Side-chain edits in a minibinder against a streptococcal DUF3168 protein

The target is a DUF3168 domain-containing protein from the Streptococcus dysgalactiae group.

Target sequence: MESVIKHIINTCSAVVQTYFRVNPNEVPSYPYAVFTYQESGIEWEQDGCYIDIDLFDNQGTDDSRIEATLNQLKNIMKHHSVMLDDCYLRFQFSGANIIDTMSDTLQRRNIRLYLIIDWRN

Starting binder sequence: GIELTPEDIAEFKANGEEIRPASAAFKKVLADHGAESLADVEDDDVYDEANDALREFLFAIYDVAKELGYTPEFMTDLAKRLDEELDQ

In silico complex, binder last:
């Protein structure tokens, strides 16, 4: 999973600063993304995984920047496939949602991807 | 771009028994759906079928490519170049 996590960070970082699980900066720069994964099952030489990407911005009622960032992330990850050292990856788009915050300024979106990992062994 | 040496091409040709059928299968999936590359594929079912075939092609060349010093990020480009060099 380490190589898969690094790949997701590198790929999404072309659009927006991206972190695994948590933004480590005490004072975050906006926008930024964090992602987690949840394994959905194990079959033979293939693993399934849900990837949740949370996108954060701070433009209050002006959604133009977070929506543009969301669309860019969607476009690079939809139908993305790649060969890594020990596996073949393919990503599928599962959905995107607006997540309400308790803040007048903080904006949040979620993108859910389905990742299929084909292990070469 | 990737530059294949004559020595690298010869090494892949020596393993052509497994590589050629996998390349042909991937080409057939694309051609059956009117696509020239995976980037042309928009339908999710076609995307999955094409990726199954591409995976098999990349796995067929992987051990030779790794021994020759190619890294995973070049594998798709390497496959395209081999497709041009592996005439029937």
């Amino acid at each position: 999973m380490e190589s898969v996590i690094k790949h997701i960070i590198n790929t999404c970082s072309a659009v927006v600063q991206t972190y695994f699980r948590v933004n480590p900066n005490e004072v975050p720069s906006y926008p930024y993304a964090v992602f987690t994964y949840q394994e959905s099952g194990i079959e033979w030489e293939q693993d399934g995984c849900y990837i949740d990407i949370d996108l954060f911005d701070n433009q209050g009622t002006d959604d133009s920047r977070i929506e543009a960032t969301l669309n860019q992330l969607k476009n690079i990850m939809k139908h993305h496939s790649v060969m890594l050292d020990d596996c073949y990856l393919r990503f599928q788009f599962s959905g995107a949602n607006i997540i309400d915050t308790m803040s007048d300024t903080l904006q949040r979106r979620n993108i859910r991807l389905y990742l299929i990992i084909d292990w070469r062994n | 771009g990737i530059e294949l040496t004559p020595e690298d091409i010869a090494e892949f040709k020596a393993n052509g028994e497994e590589i050629r059928p996998a390349s042909a299968a991937f080409k057939k999936v694309l051609a059956d759906h009117g696509a020239e590359s995976l980037a042309d594929v928009e339908d999710d079912d076609v995307y999955d079928e094409a990726n199954d075939a591409l995976r098999e092609f990349l796995f067929a060349i992987y051990d030779v490519a790794k021994e020759l010093g190619y890294t995973p990020e070049f594998m798709t480009d390497l496959a395209k170049r081999l497709d041009e060099e592996l005439d029937q």

All structures and binding effects described here are computed, and none is measured.

The first mutant combines F59V and Y62M in the binder's second helix. Phe59 rests against the target's Met83, Tyr88, Trp119 and Arg120, while binder Tyr62 touches target Met83 and Arg120 and hydrogen-bonds to Asp85. The pair is predicted to impair binding, so the starting design remains the running best. No reliable pose emerges. Losing two rings probably removes useful packing, though the edits cannot be judged separately.

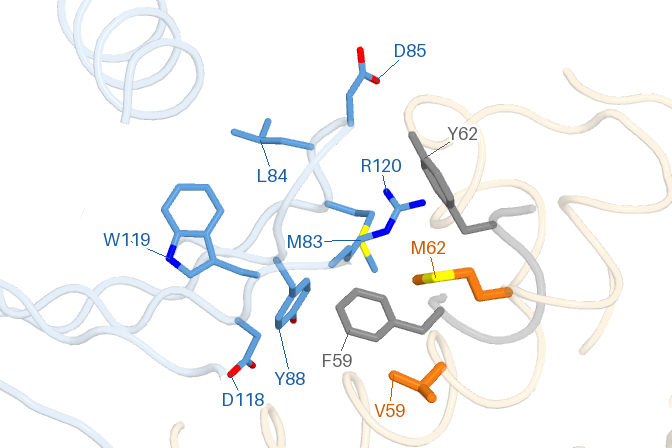
F59V and Y62M, with old side chains gray, new ones orange and target residues blue, including Met83, Asp85, Tyr88 and Arg120. These views use one predicted model apiece and draw its polar contacts as dashes; the description keeps to bonds found in a majority of the models.

Y47H changes a second-helix tyrosine that lies against the target's His79 and Arg90 and hydrogen-bonds to the backbone of His79, His80 and Phe91. Predicted affinity stays about level, and the edit is not kept. The histidine retains only the packing against target His79, which suggests that a ring matters more here than those hydrogen bonds.

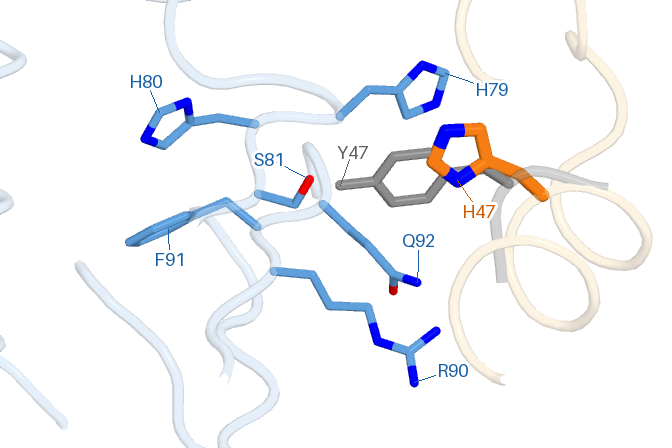
Y47H beside target His79, His80, Arg90 and Phe91.

Further along that helix, D63H replaces an aspartate that forms a salt bridge with target Arg120. This mutant underperforms in silico and is dropped. Its placement on the target is uncertain, but a mostly neutral histidine is presumably a poorer partner for arginine than a carboxylate is.

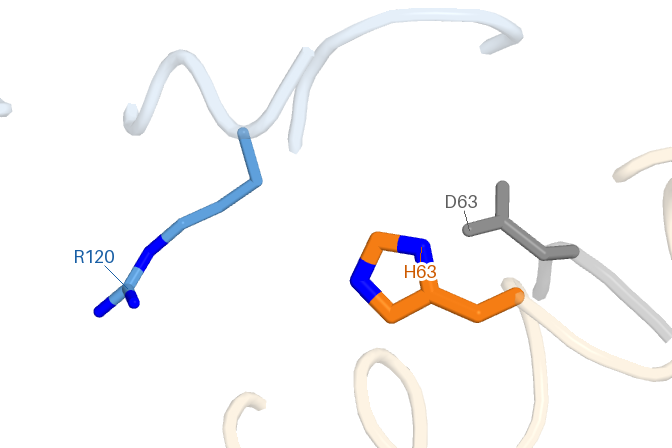
D63H beside target Arg120.

Y47W puts tryptophan in place of the tyrosine that contacts the target's His79, Arg90 and nearby strand backbone. Predicted affinity increases, and this mutant becomes the running best. Binder Trp47 gives up the hydrogen bonds but lies across target His79, His80, Ser81, Arg90, Phe91 and Gln92. The broad indole probably compensates by covering more of the strand surface.

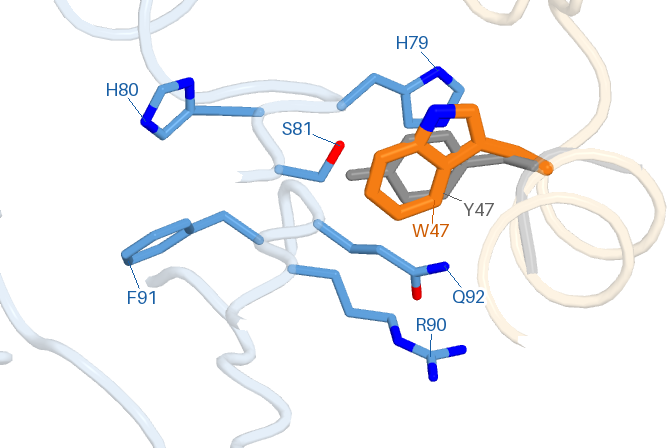
Y47W with target His79, His80, Ser81, Arg90, Phe91 and Gln92.

The next mutant pairs D63A with P72R. Binder Asp63 forms the salt bridge to target Arg120, and Pro72, in the binder's third helix, sits against the target loop residues Leu84 and Asp85. Predicted affinity decreases sharply, and neither edit is retained. There is no trustworthy pose to inspect. Deleting a charge pair and replacing a compact proline with a long, flexible residue could each contribute.

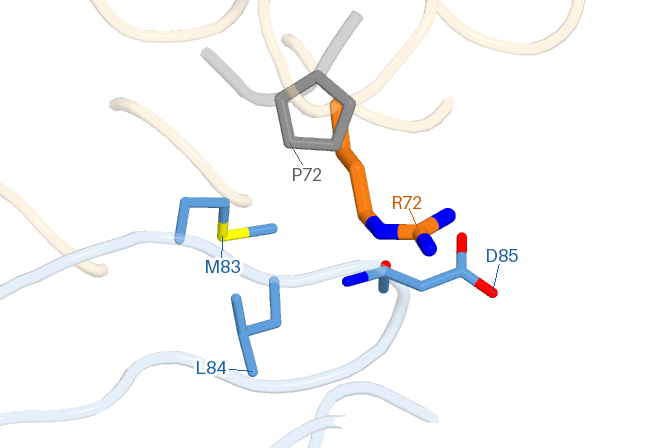
P72R near target Met83, Leu84 and Asp85.

F59Y adds a hydroxyl to the binder ring that touches target Met83, Tyr88, Asp118, Trp119 and Arg120. The mutant roughly ties with the running best in silico, so Phe59 stays. The tyrosine keeps target Met83 and Arg120 and hydrogen-bonds to the backbone of Cys87, while binder Leu58 loses its packing and other contacts shift. Gains and losses appear to cancel.

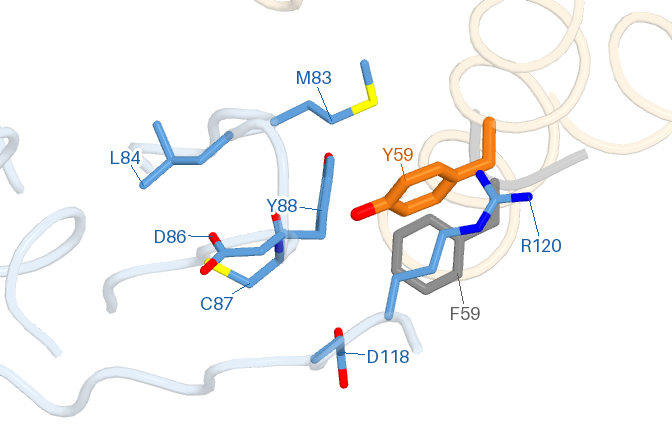
F59Y among target Met83, Cys87, Tyr88 and Arg120.

D83P alters the binder's Asp83, a third-helix residue with no lasting target contact. The edit is predicted to improve binding and is carried forward. The proline makes no persistent contact either, so the interface does not explain the gain. Proline usually disturbs helices, and an effect on the binder's own shape is one possibility.

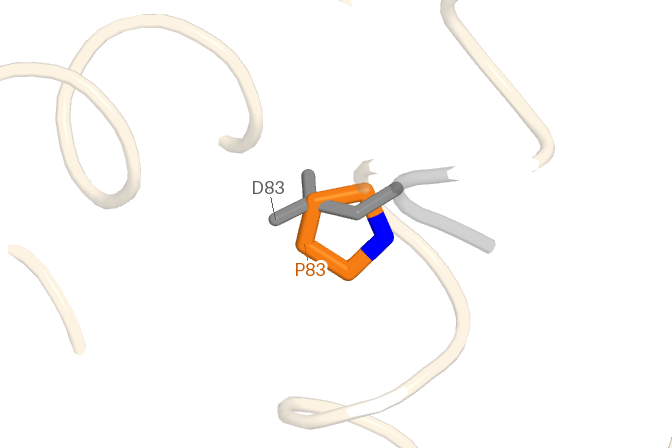
D83P in the binder, with no target residue near enough to show.

N51A and E56D come together in the second helix. Asn51 hydrogen-bonds to target Ser81 and Tyr88 and leans on Tyr88 and Arg90, whereas binder Glu56 has no regular partner on the target. The mutant outperforms the running best in silico and replaces it. Binder Ala51 touches only target Arg90, and binder Asp56 stays out of contact. A small residue at 51 may let the helix sit more comfortably, but neither edit is tested alone.

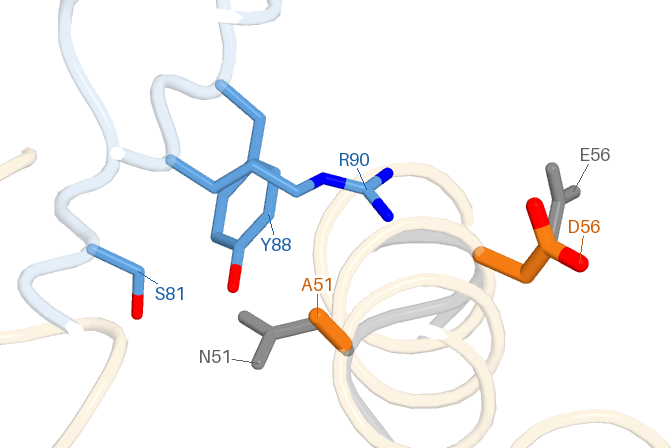
N51A and E56D with target Ser81, Tyr88 and Arg90.

W47Y restores tyrosine where the binder's tryptophan now covers target His79, His80, Ser81 and Arg90. Predicted binding is essentially unchanged, and Trp47 is retained. The tyrosine meets target His79, Arg90 and Gln92 and hydrogen-bonds to the backbone of His80 and Phe91, while binder Ala51 gains contact with target Tyr88. Tryptophan's earlier advantage thus seems to depend on the surrounding sequence.

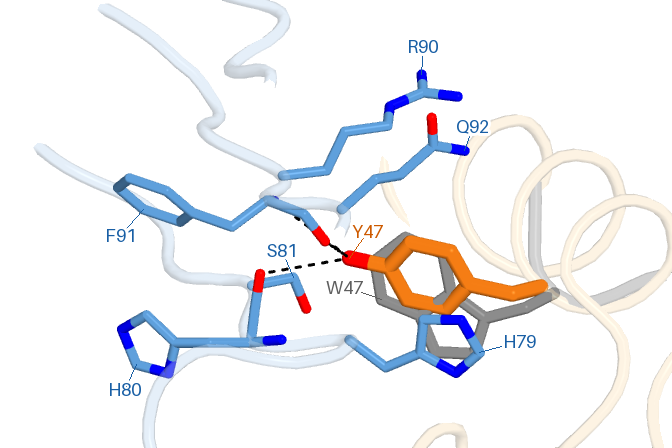
W47Y beside target His79, His80, Arg90, Phe91 and Gln92.

W47T exchanges the same indole, with its packing on the target strands, for a small branched side chain. A large decrease in predicted affinity follows, and the edit is discarded. Thr47 holds no stable contact, and the binder's Asp48, Tyr62 and Pro72 also lose interactions. Threonine is probably too short to reach, and the distant losses suggest that the ring helps seat the whole binder.

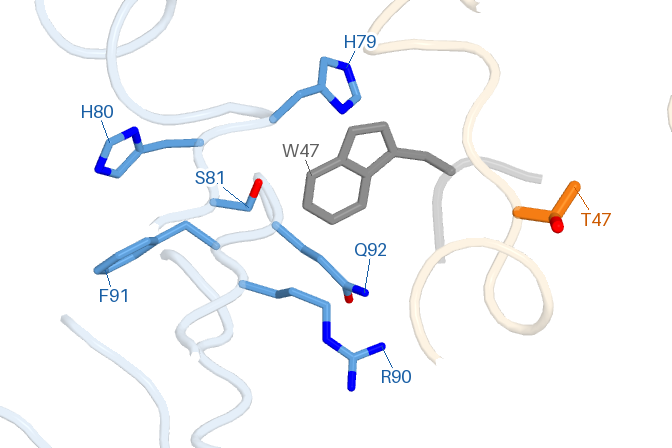
W47T with target His79, His80, Ser81 and Arg90.

A51L enlarges the binder alanine that touches target Arg90. This mutant underperforms badly in silico, so alanine stays. Leucine still meets that arginine, but binder Trp47 loses its hold on target His80, Ser81 and Arg90. The added bulk likely props the helix away from the strands, at the expense of the ring one turn away.

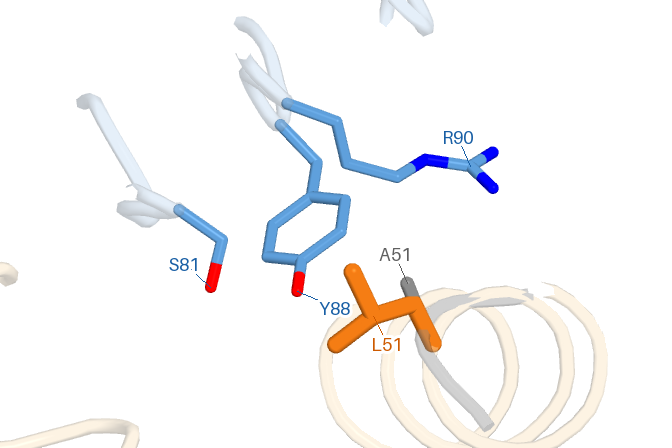
A51L near target Ser81, Tyr88 and Arg90.

In a binder loop, V41Q replaces a valine that only grazes target His79. The edit is predicted to impair binding and is left behind. The mutant gains a backbone hydrogen bond between binder Gln41 and target His79, plus a salt bridge from binder Asp48 to target Arg90. These gains do not explain the result, and they show that added contacts need not make a better design.

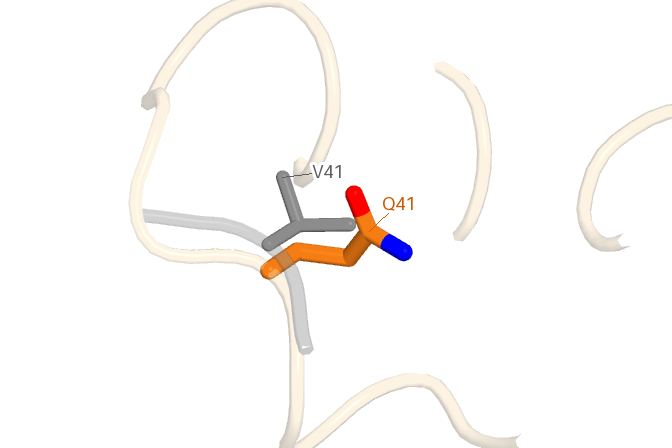
V41Q in the binder, with no target residue within drawing range.

L58S puts a small polar residue in place of a second-helix leucine that lies against target Met83 and Tyr88. Predicted affinity hardly moves, and the running best stands. Serine still touches target Met83, although binder Phe59 loses contact with target Trp119. The leucine's bulk appears to contribute little.

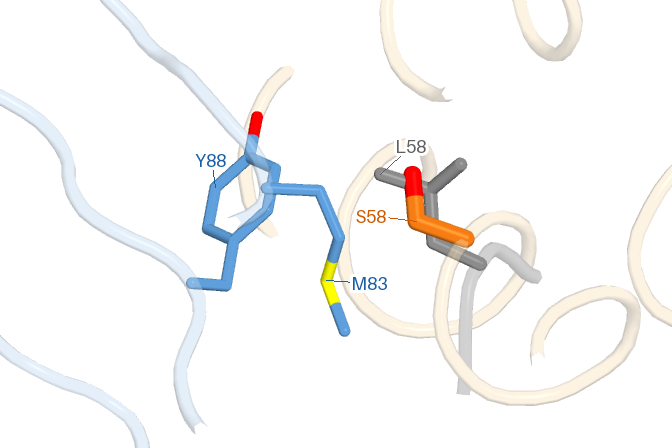
L58S beside target Met83 and Tyr88.

W47L substitutes an aliphatic side chain for the binder ring spanning target His79, His80, Ser81 and Arg90. It is predicted to impair binding severely and is not adopted. The complex has no dependable pose. Since histidine and tyrosine are tolerated here, the site seems to need a flat aromatic face more than hydrophobicity as such.

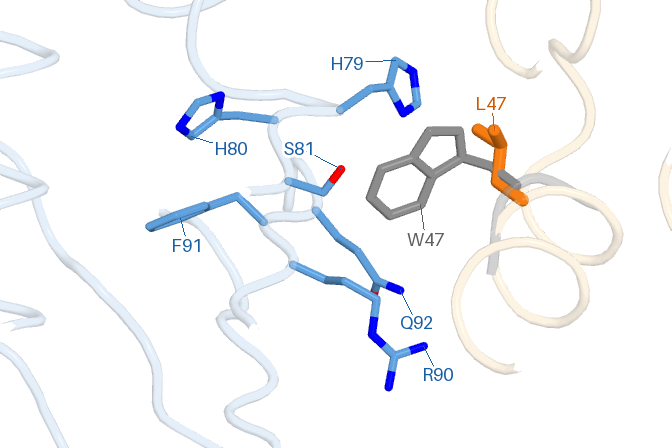
W47L with target His79, His80, Ser81 and Arg90.

Another mutant joins L54F in the second helix with F74E in the third. Leu54 just brushes target Tyr88, and binder Phe74 has no sustained target contact. Predicted affinity increases, and both edits enter the running best. Binder Phe54 now rests on target Tyr88, while binder Glu74 remains unengaged. The binder's Pro72 and Thr76 gain contacts with target Met83, although its Tyr62 loses a hydrogen bond and its Lys66 a salt bridge to target Asp85. Ring-to-ring packing and a shifted third helix are both plausible causes, and the credit cannot be divided.

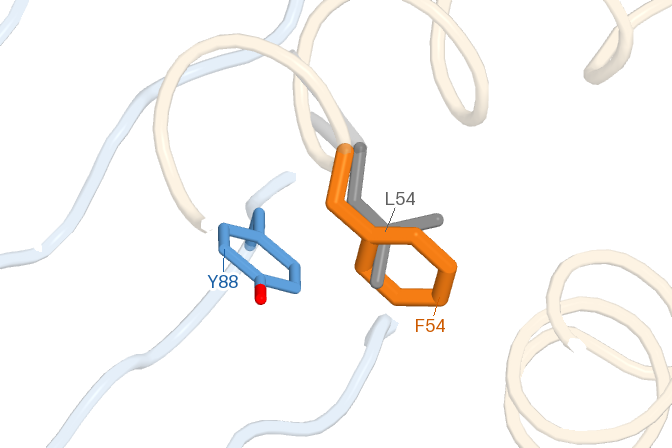
L54F next to target Tyr88.

F59L removes the binder ring lodged among target Met83, Tyr88, Asp118, Trp119 and Arg120. The mutant underperforms by a wide margin in silico and is set aside. Leucine reaches only target Met83 and Arg120, and the binder's Phe54 and Tyr62 also lose contacts. Given that tyrosine is tolerated at 59, an aromatic ring probably fills this site in a way that leucine cannot.

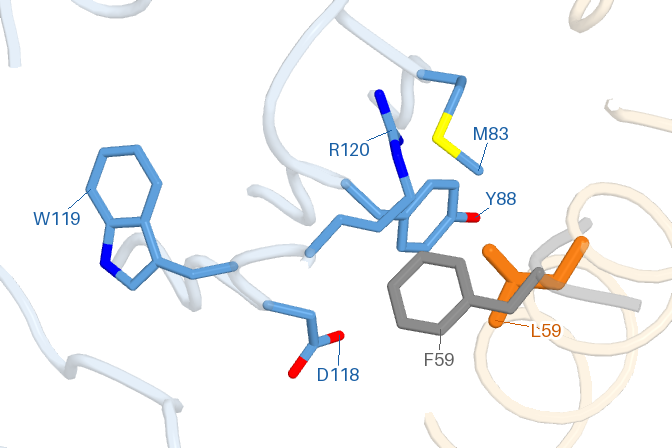
F59L among target Met83, Tyr88, Asp118, Trp119 and Arg120.

Y62H is then combined with P72L. Binder Tyr62 touches target Met83 and Arg120 and hydrogen-bonds to the Asp85 backbone, while binder Pro72 fits against target Met83, Leu84 and Asp85. Predicted affinity decreases steeply, leaving the running best as it is. Histidine keeps only target Arg120, and leucine only Leu84 and Asp85. The binder's Leu58 and Thr76 also let go of target Met83, so uncovering that methionine may be the cost, whichever edit is responsible.

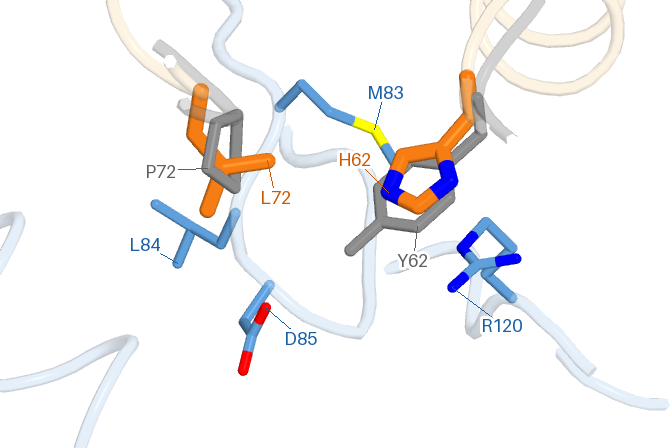
Y62H and P72L with target Met83, Leu84, Asp85 and Arg120.

W47S and D52E alter two binder residues that meet target Arg90. The tryptophan lies on it and on target His79 and Ser81, and the aspartate forms a salt bridge with it. Together the edits are predicted to impair binding greatly, and both are dropped. Serine makes no lasting contact, and glutamate scarcely reaches the arginine. Ring loss could suffice, judging by W47T and W47L, though the lost salt bridge may add to it.

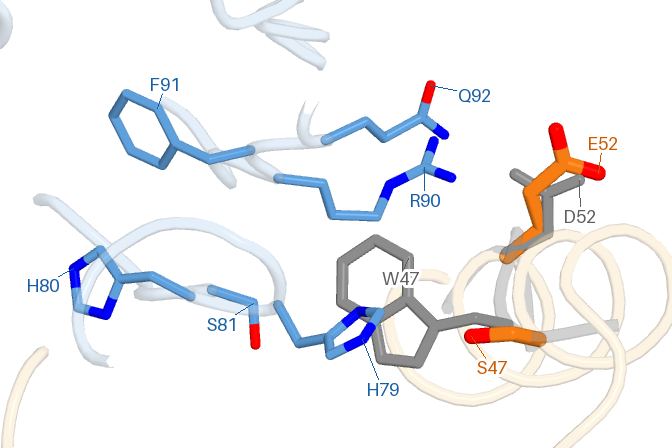
W47S and D52E near target His79, Ser81 and Arg90.

D48Q neutralizes a second-helix aspartate that has a salt bridge and a backbone hydrogen bond with target Arg90, plus a hydrogen bond to target Gln92. The mutant performs about as well as the running best in silico and is not kept. Glutamine hydrogen-bonds to both partners, and binder Glu73 picks up contacts with target Val82 and Met83. These interactions may offset the missing charge.

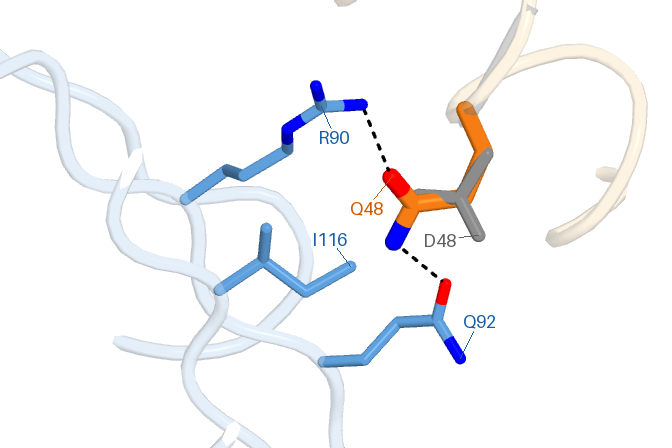
D48Q beside target Arg90, Gln92 and Ile116.

The best design overall carries Y47W, N51A, L54F, E56D, F74E and D83P. It far outperforms the starting design in silico, and its interface is predicted with confidence.

Final binder sequence: GIELTPEDIAEFKANGEEIRPASAAFKKVLADHGAESLADVEDDDVWDEAADAFRDFLFAIYDVAKELGYTPEEMTDLAKRLPEELDQ

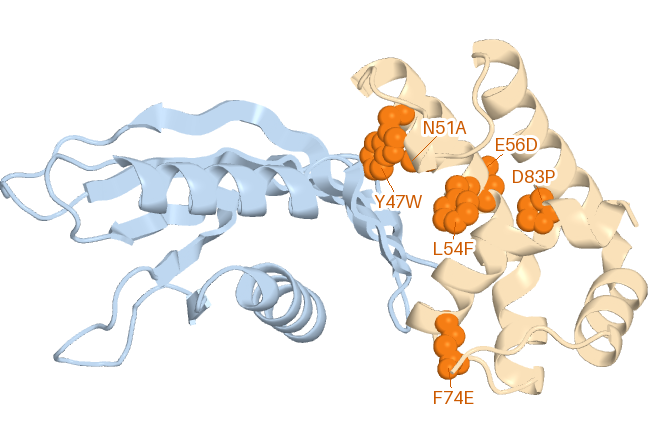
The final complex, with the target pale blue, the binder pale orange and side chains that differ from the start as orange spheres.

For this target, the predictions favor a binder whose second helix lays aromatic rings along the target's strands. Binder position 47 needs a ring against target His79 and Arg90, with tryptophan or tyrosine the best supported. Position 59 needs phenylalanine or tyrosine beside target Met83 and Arg120. A small alanine at 51 and a phenylalanine at 54, next to target Tyr88, are also favored, although each enters alongside another edit. The binder's Tyr62 and Pro72 seem worth preserving around target Met83 and the adjoining loop, again on evidence from paired edits.

Among polar residues, the predictions favor keeping binder Asp63 opposite target Arg120 and, less certainly, binder Asp52 opposite target Arg90. Binder position 48 accepts glutamine, and 58 accepts serine. The changes to avoid are non-aromatic residues at 47 or 59, leucine-sized bulk at 51, glutamine at 41 and loss of the negative charge at 63.